# Side-chain swaps in a minibinder against a gammaproteobacterial hemagglutinin

The target is a hemagglutinin from Gammaproteobacteria, possibly a single domain of it.

Target sequence: MKEFLTQPGFGAQIKNSTQKTSQIYQGQSVYKANNNIGQVIKKGDQLYLDGQHKNHLEVFDNKGKFKAVLNLDGTVNQPKTDAAKGRKL

Starting binder sequence: SVEELMQNYLNFVRKSAEKSIEQVLGKGLSEKEVEEKAEELIRNYYETLDEFIEDNAEELSEKDVKELRKELKKIMKDFRKELFYRWRLLQ

The predicted pose of the binder on its target:
């Protein structure tokens, strides 16, 4: 997560618009959006960096319901989004 | 209080670890794959502890940090034991 948040572009946007929470999911800190970020992430949504090499961002709503998987450039990864339906924080 | 801060953190780890066990067991993995996933998760939990210690460095004494590391080690030992115990039951 820290390496991604230091990148220019989408990483910087996420860093500036989210806050680390006390919640842990699969051993990783969960971040909460302070405002809308692009078209997918809404204020209150919850994020964590997913994948074996931490190369995708998983988005959940404020109740922990799965919304989407994003690539690290902020675009929707539709195959991974479809495969992740039903996940819950 | 510092004790409440530490116990709240450790409780988040325990809840996360239980959910991680359920998710790993749901994947139909071989014993080797379970071991690899367990090692990955344990590294993540230690990394998150280091972040917690950094974020709260002004509030945590050296004694507090030693207690946190000791408790996390115990939680991770129990996590690994429970994961493999439950994995064997599914075979």
């Amino acid at each position: 997560m820290k390496e991604f948040l230091t990148q220019p572009g989408f990483g910087a946007q996420i860093k500036n618009s989210t806050q680390k929470t006390s919640q842990i999911y699969q051993g990783q800190s969960v971040y909460k959006a302070n405002n809308n970020i692009g078209q997918v992430i809404k204020k209150g949504d919850q994020l964590y960096l997913d994948g074996q090499h931490k190369n995708h961002l998983e988005v959940f709503d404020n109740k922990g319901k799965f919304k989407a998987v994003l690539n690290l450039d902020g675009t929707v990864n539709q195959p991974k989004t479809d495969a992740a339906k039903g996940r819950k924080l | 209080s510092v004790e409440e801060l530490m116990q709240n953190y450790l409780n988040f780890v325990r809840k996360s670890a239980e959910k991680s066990i359920e998710q790993v067991l749901g994947k139909g993995l071989s014993e080797k794959e379970v071991e690899e996933k367990a090692e990955e998760l344990i590294r993540n939990y230690y990394e998150t502890l280091d972040e917690f210690i950094e974020d709260n460095a002004e509030e945590l004494s050296e004694k507090d940090v030693k207690e946190l590391r000791k408790e996390l080690k115990k939680i991770m030992k129990d996590f690994r034991k429970e994961l493999f115990y439950r994995w064997r039951l599914l075979q």

All structures and outcomes here come from computed predictions, not from measurements.

## K to R at position 19

Binder K19, in helix 1, rests against target Y25 and hydrogen-bonds to the backbone of target K88 and L89. The swap makes predicted binding essentially no different.

R19 keeps all three contacts, so either long, positive side chain seems to serve. The starting design remains the parent sequence, on which the next variant is built.

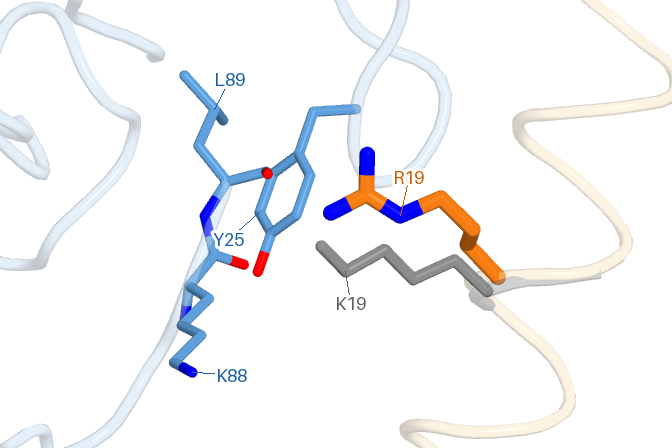
K to R at position 19, with the old side chain gray, the new one orange, and target Y25, K88 and L89 blue. Each close-up shows one of several predicted models, with close polar atoms joined by dashes; a bond that most other predictions lack is treated as absent in the text.

## S to F at position 20, E to M at 51

Binder S20 grazes target Q26, while E51, in helix 2, forms a salt bridge with target K20. The predicted outcome is a large loss of binding.

No reliable complex emerges. Methionine cannot form a salt bridge and phenylalanine may crowd the interface, so either could be responsible.

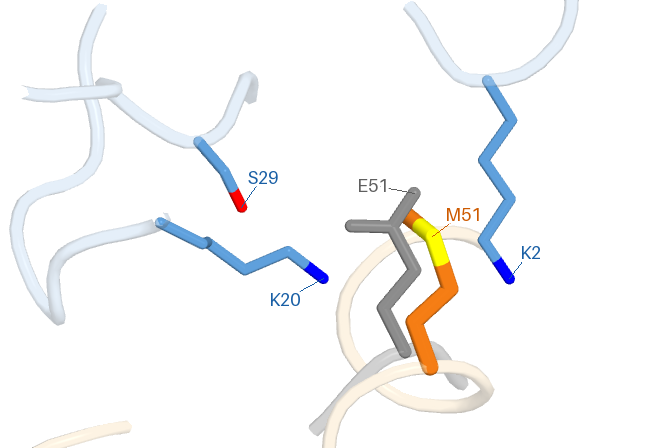
E to M at position 51, overlaid on the parent's pose, near target K2, K20 and S29.

## S to Q at position 20

Here binder S20, with its faint contact to target Q26, changes alone. Computed affinity turns out far lower.

The binder's placement is uncertain. Both larger residues tried here accompany large losses, which suggests that this position has little spare room.

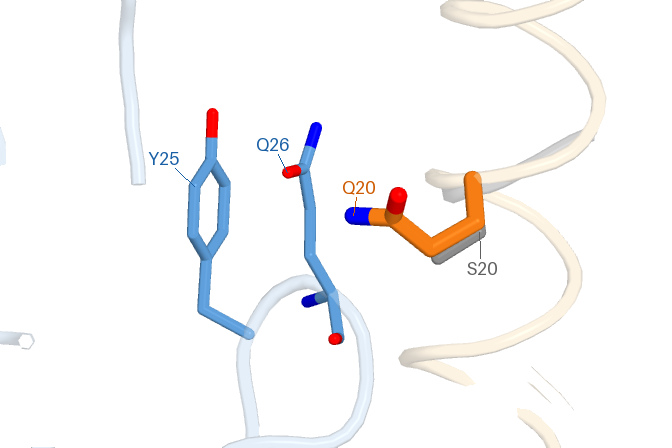
S to Q at position 20, overlaid on the parent's pose, near target Y25 and Q26.

## E to N at position 40, Y to G at 45, E to D at 47, T to H at 48

Binder Y45 and T48 both engage target I24 and G27. E40 skims target G51 and Q52, and E47 skims target K54. In this variant, the modelled association is much weaker than in the parent sequence.

No dependable binding arrangement is found. Glycine removes an aromatic surface and tends to destabilize helices, making it a plausible but unproven cause.

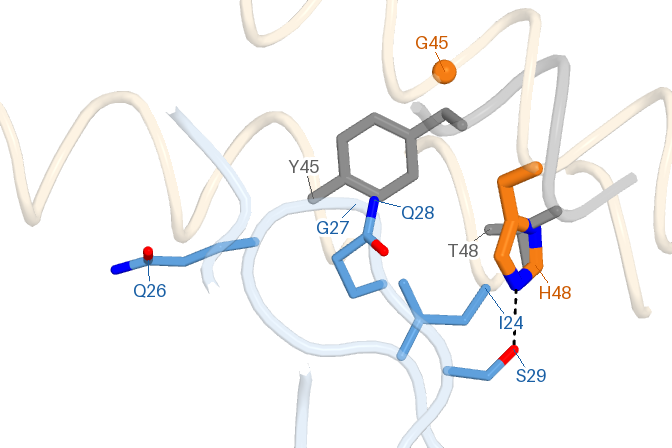
T to H at position 48 and Y to G at 45, with target I24 and Q26 through S29.

## S to M at position 16

Binder S16 sits against target I24 and hydrogen-bonds to its backbone. For this variant, binding is expected to deteriorate sharply.

The complex cannot be modelled with confidence. Methionine lacks serine's hydroxyl and is probably too long to sit so near the target backbone.

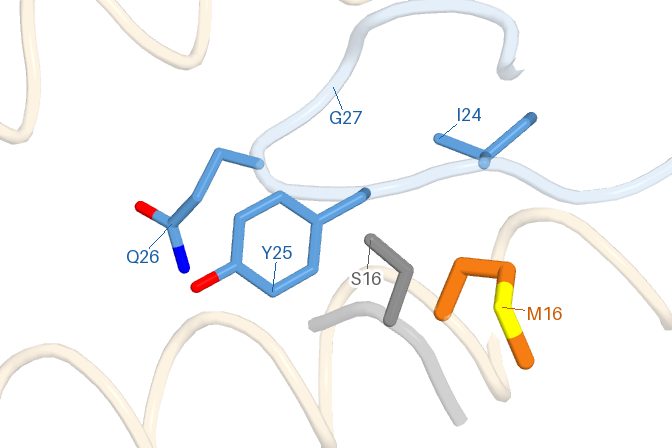
S to M at position 16, with target I24 through G27.

## Y to H at position 9, Q to E at 23, N to H at 44, T to Y at 48

Binder Y9 and T48 touch target I24. Binder Q23 hydrogen-bonds to target Y25 and Q26, and N44 to target Q26 and K54. These swaps make predicted binding much weaker.

No trustworthy pose results. Four contacts with one target loop change together, so no single swap can be blamed.

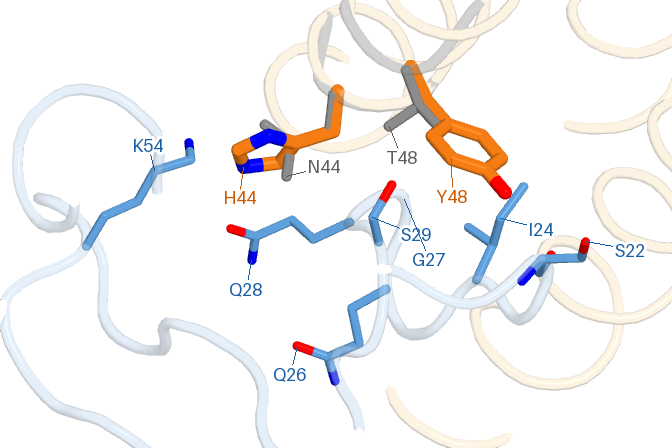
N to H at position 44 and T to Y at 48, overlaid on the parent's pose, near target I24, Q26, G27 and K54.

## T to N at position 48

Binder T48 lies against target I24 and hydrogen-bonds to the backbone of target G27. The computed outcome is a gain in binding.

N48 hydrogen-bonds to target S29 instead, probably because its amide reaches farther than threonine's hydroxyl. Binder N44 trades target Q28 for G51, and K19 lets go of target Y25 and K88. This variant becomes the parent sequence.

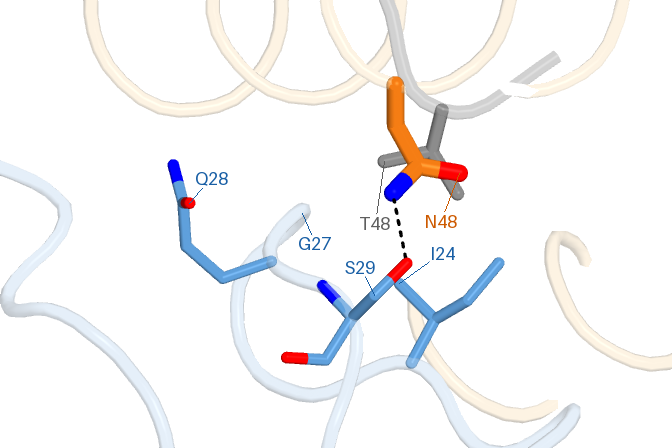
T to N at position 48, with target I24, G27, Q28 and S29.

## E to R at position 40

Binder E40 now leans on target Q52. Predicted affinity following the swap turns out lower.

R40 touches the same residue, so the contacts do not explain the loss. E40 stays.

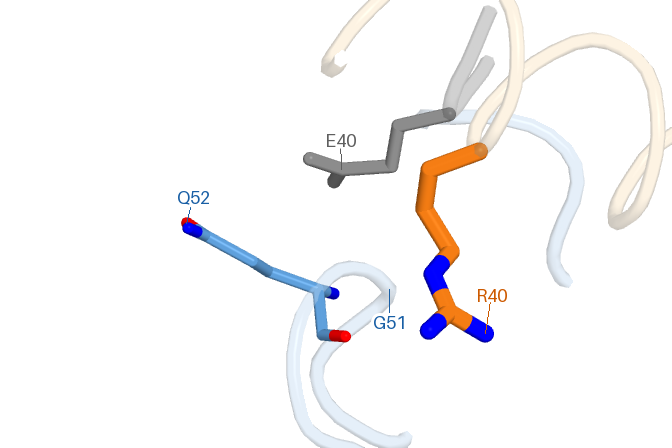
E to R at position 40, with target G51 and Q52.

## E to R at position 40, L to V at 41, E to H at 51, E to Q at 54

Binder E40 and L41 touch target Q52 and Q26 respectively, while E51 and E54 form salt bridges with target K20 and K2. The modelled association is far weaker than in the parent sequence.

The binder finds no convincing placement. Removing acidic partners for two target lysines plausibly adds to the cost already seen for R40.

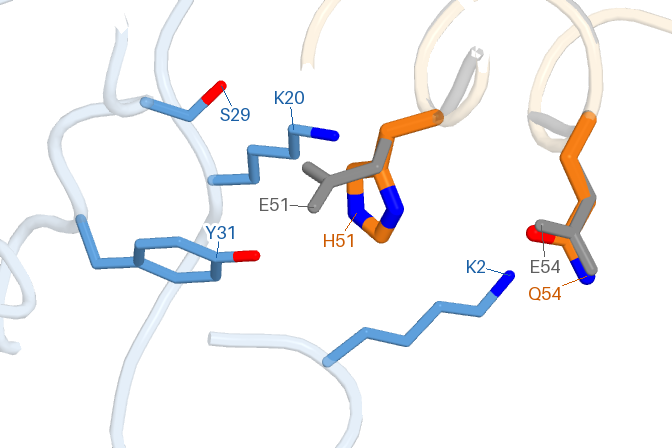
E to H at position 51 and E to Q at 54, overlaid on the parent's pose, near target K2 and K20.

## N to L at position 44

Binder N44 covers target G27 and G51, hydrogen-bonding to the G51 backbone and to target K54. Binding is predicted to persist about unchanged.

L44 loses the hydrogen bonds but still covers both glycines, and binder E51 gains contact with target K2. Nonpolar packing may compensate, since glycines leave their backbone accessible. The parent sequence keeps N44.

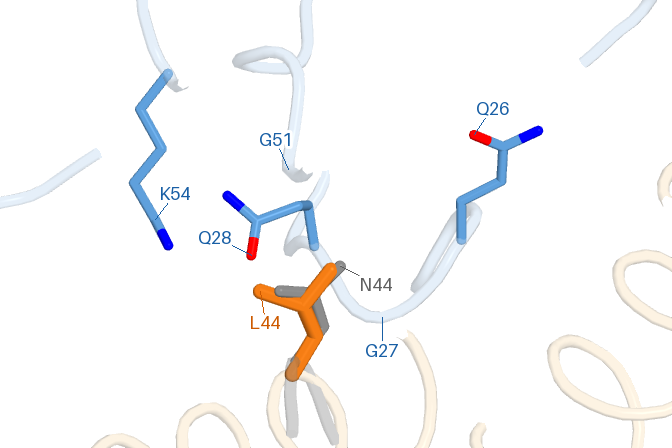
N to L at position 44, with target G27, G51 and K54.

## Q to I at position 23, L to A at 72

Binder Q23 hydrogen-bonds to target Y25 and Q26, while L72, in helix 3, has no lasting target contact. The pair makes predicted binding stronger.

I23 packs against both target residues, and binder K19 regains target Y25 while losing its bond to the L89 backbone. A nonpolar side chain beside the tyrosine ring is a likely benefit, although neither swap is tested alone. Both are carried forward.

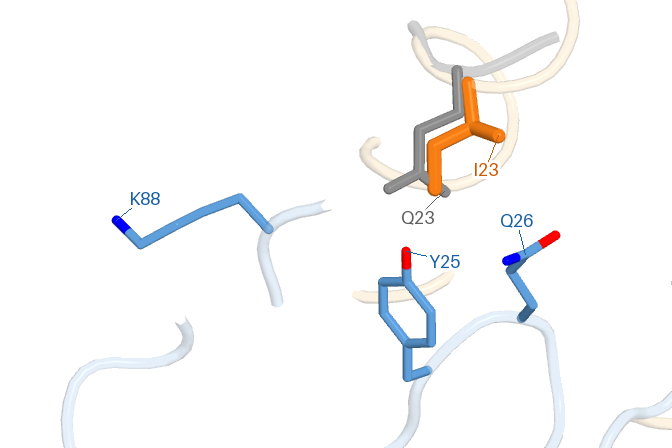
Q to I at position 23, with target Y25, Q26 and K88.

## I to Q at position 23, N to T at 48

Binder I23 lies against target Y25 and Q26, while N48 touches target I24 and hydrogen-bonds to S29. The predicted outcome is a large loss of binding.

Binder Q23 recovers its hydrogen bonds, but T48 only brushes the target loop. This is the starting sequence plus A72, so the earlier gains appear to depend on I23, N48 or both.

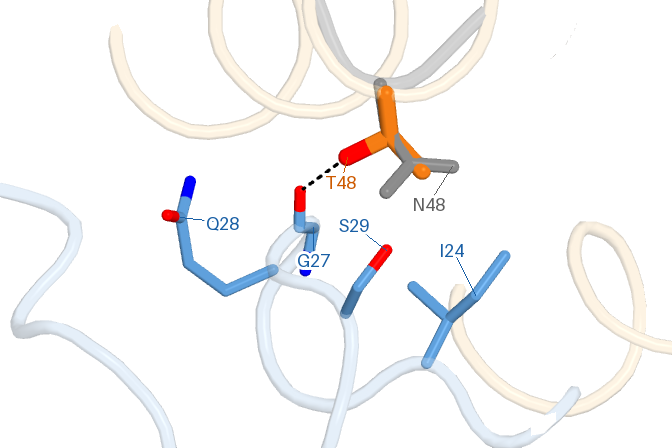
N to T at position 48, with target I24, G27, Q28 and S29.

## E to R at position 36, E to Y at 40, N to T at 44, E to D at 47

Binder E36 has no regular target partner. E40 touches target Q52, N44 engages target G27, G51 and K54, and E47 forms a salt bridge with that lysine. Computed affinity turns out roughly unchanged.

Y40 hydrogen-bonds to the backbone of target G51 and Q52, and binder K37 also bonds to Q52. T44 retains only target G27, and D47 loses the salt bridge. Gains and losses may cancel, and none of these swaps is kept.

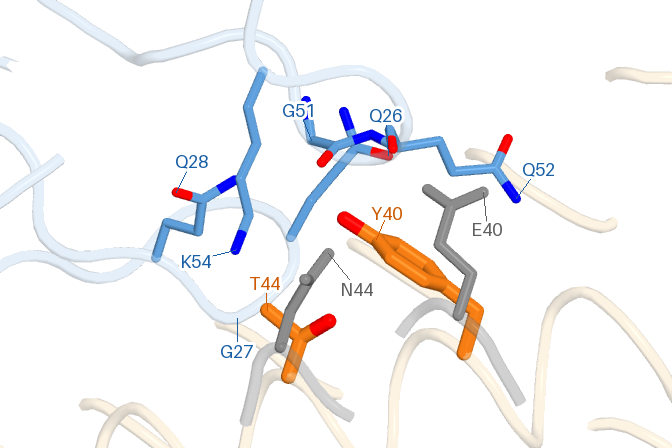
N to T at position 44 and E to Y at 40, with target G27, G51, Q52 and K54.

## Y to A at position 9, L to M at 41, N to L at 44, E to D at 51

Binder Y9 touches target I24, L41 touches target Q26, N44 covers target G27 and G51, and E51 pairs with target K20. The modelled association is much weaker than in the parent sequence.

The pose is unreliable. L44 alone was neutral, so suspicion falls on the lost ring at 9, the shortened acid at 51 or the reshaped side chain at 41.

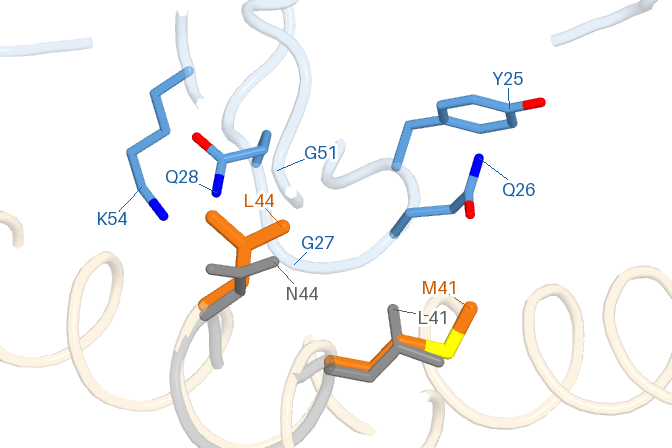
N to L at position 44 and L to M at 41, overlaid on the parent's pose, near target Q26, G27 and G51.

## Y to W at position 9, K to E at 37, E to R at 40, N to L at 44

Binder Y9 meets target I24, K37 grazes target Q26, E40 touches target Q52, and N44 engages target G27, G51 and K54. For this variant, binding is predicted to improve.

W9 and R40 keep their predecessors' partners, E37 makes no stable target contact, and L44 spreads over target G27, Q28 and G51. Binder K19 regains its bond to the target K88 backbone.

On an earlier parent, R40 alone was unfavorable and L44 neutral. The gain may therefore come from the larger ring at 9, the charge reversal at 37 or the combination. All four swaps enter the parent sequence.

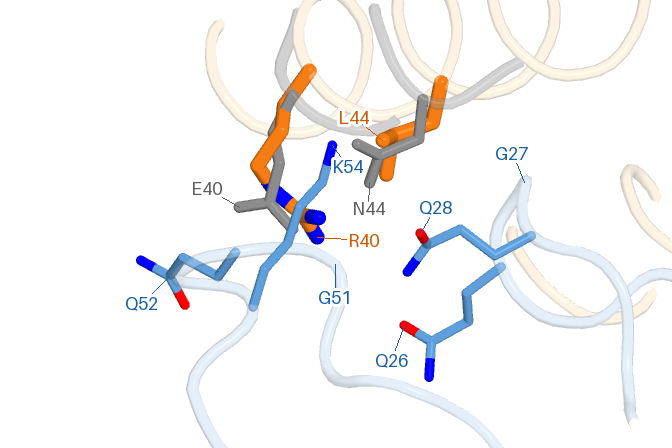
N to L at position 44 and E to R at 40, with target G27, Q28, G51 and Q52.

## N to S at position 8, I to L at 23, L to F at 44, N to D at 48

Binder N8 brushes target S22, while I23, L44 and N48 line the target loop from I24 to S29. These swaps make predicted binding far weaker.

There is no reliable structure to inspect. F44 may be too bulky, or D48 may bring an unpaired charge against the loop, but neither is isolated.

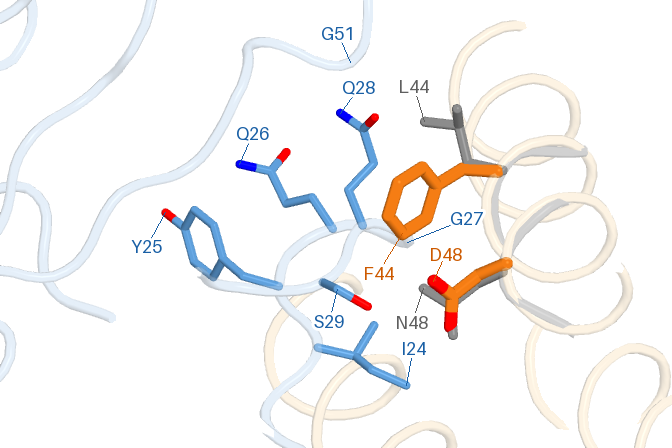
L to F at position 44 and N to D at 48, overlaid on the parent's pose, near target I24 through S29 and G51.

## F to N at position 12, V to M at 13, R to K at 40, E to I at 51

Binder F12 covers target S22 and Q23, V13 grazes target I24, R40 touches target Q52, and E51 pairs with target K20. The computed outcome is a large loss of binding.

N12 replaces aromatic packing with a hydrogen bond to the target S22 backbone, and I51 cannot form the salt bridge. M13 and K40 keep similar contacts. Binder L44, E47 and N48 lose target Q28, K54 and I24 respectively, suggesting a broadly loosened interface.

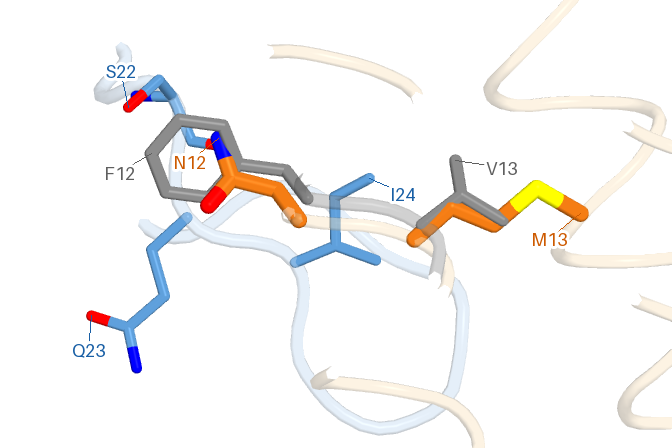
F to N at position 12 and V to M at 13, with target S22, Q23 and I24.

## R to K at position 40

Binder R40 rests on target Q52. Predicted affinity following the swap turns out lower.

K40 hardly reaches Q52, and binder L44 loses target Q28. Because charge is conserved, the difference probably lies in arginine's reach and flat end group.

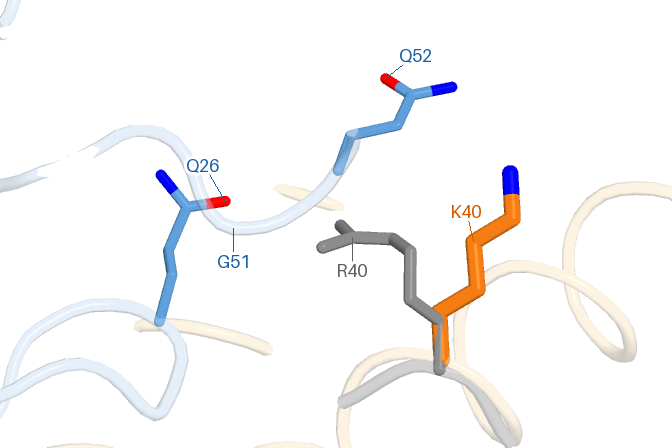
R to K at position 40, with target Q26, G51 and Q52.

## The final design and what this target wants

The best design carries W9, I23, E37, R40, L44, N48 and A72. Its interface is confidently modelled, and it is predicted to bind far better than the starting design.

Final binder sequence: SVEELMQNWLNFVRKSAEKSIEIVLGKGLSEKEVEEEAERLIRLYYENLDEFIEDNAEELSEKDVKELRKEAKKIMKDFRKELFYRWRLLQ

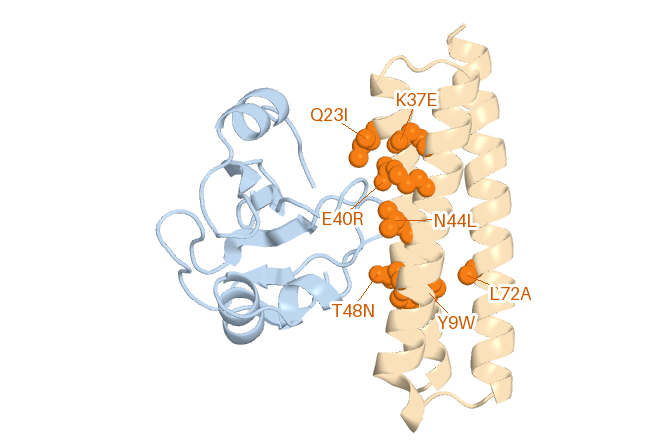
The whole final complex, with the target pale blue, the binder pale orange and side chains that differ from the start as orange spheres.

The predictions favor a binder whose first two helices fit closely around the target loop from S22 to S29. On helix 1, that means aromatic residues at 9 and 12, a nonpolar isoleucine at 23 against target Y25, and lysine or arginine at 19. Small serines suit 16 and 20, where single larger replacements are very costly.

On helix 2, they favor asparagine at 48, reaching target S29. L41 and Y45 supply packing, though neither is tested alone, and 44 accepts asparagine or leucine. Acidic residues at binder positions 47, 51, 54 and 55 complement target K54, K20 and K2. Position 40 has no simple charge rule: arginine trails glutamate in one parent sequence and beats lysine in another.

The predictions argue most directly against bulk at 16 and 20. On the less certain evidence of combined swaps, they also discourage removing the aromatic rings, placing large or acidic residues at 48, and giving up the glutamate at 51 that faces target K20.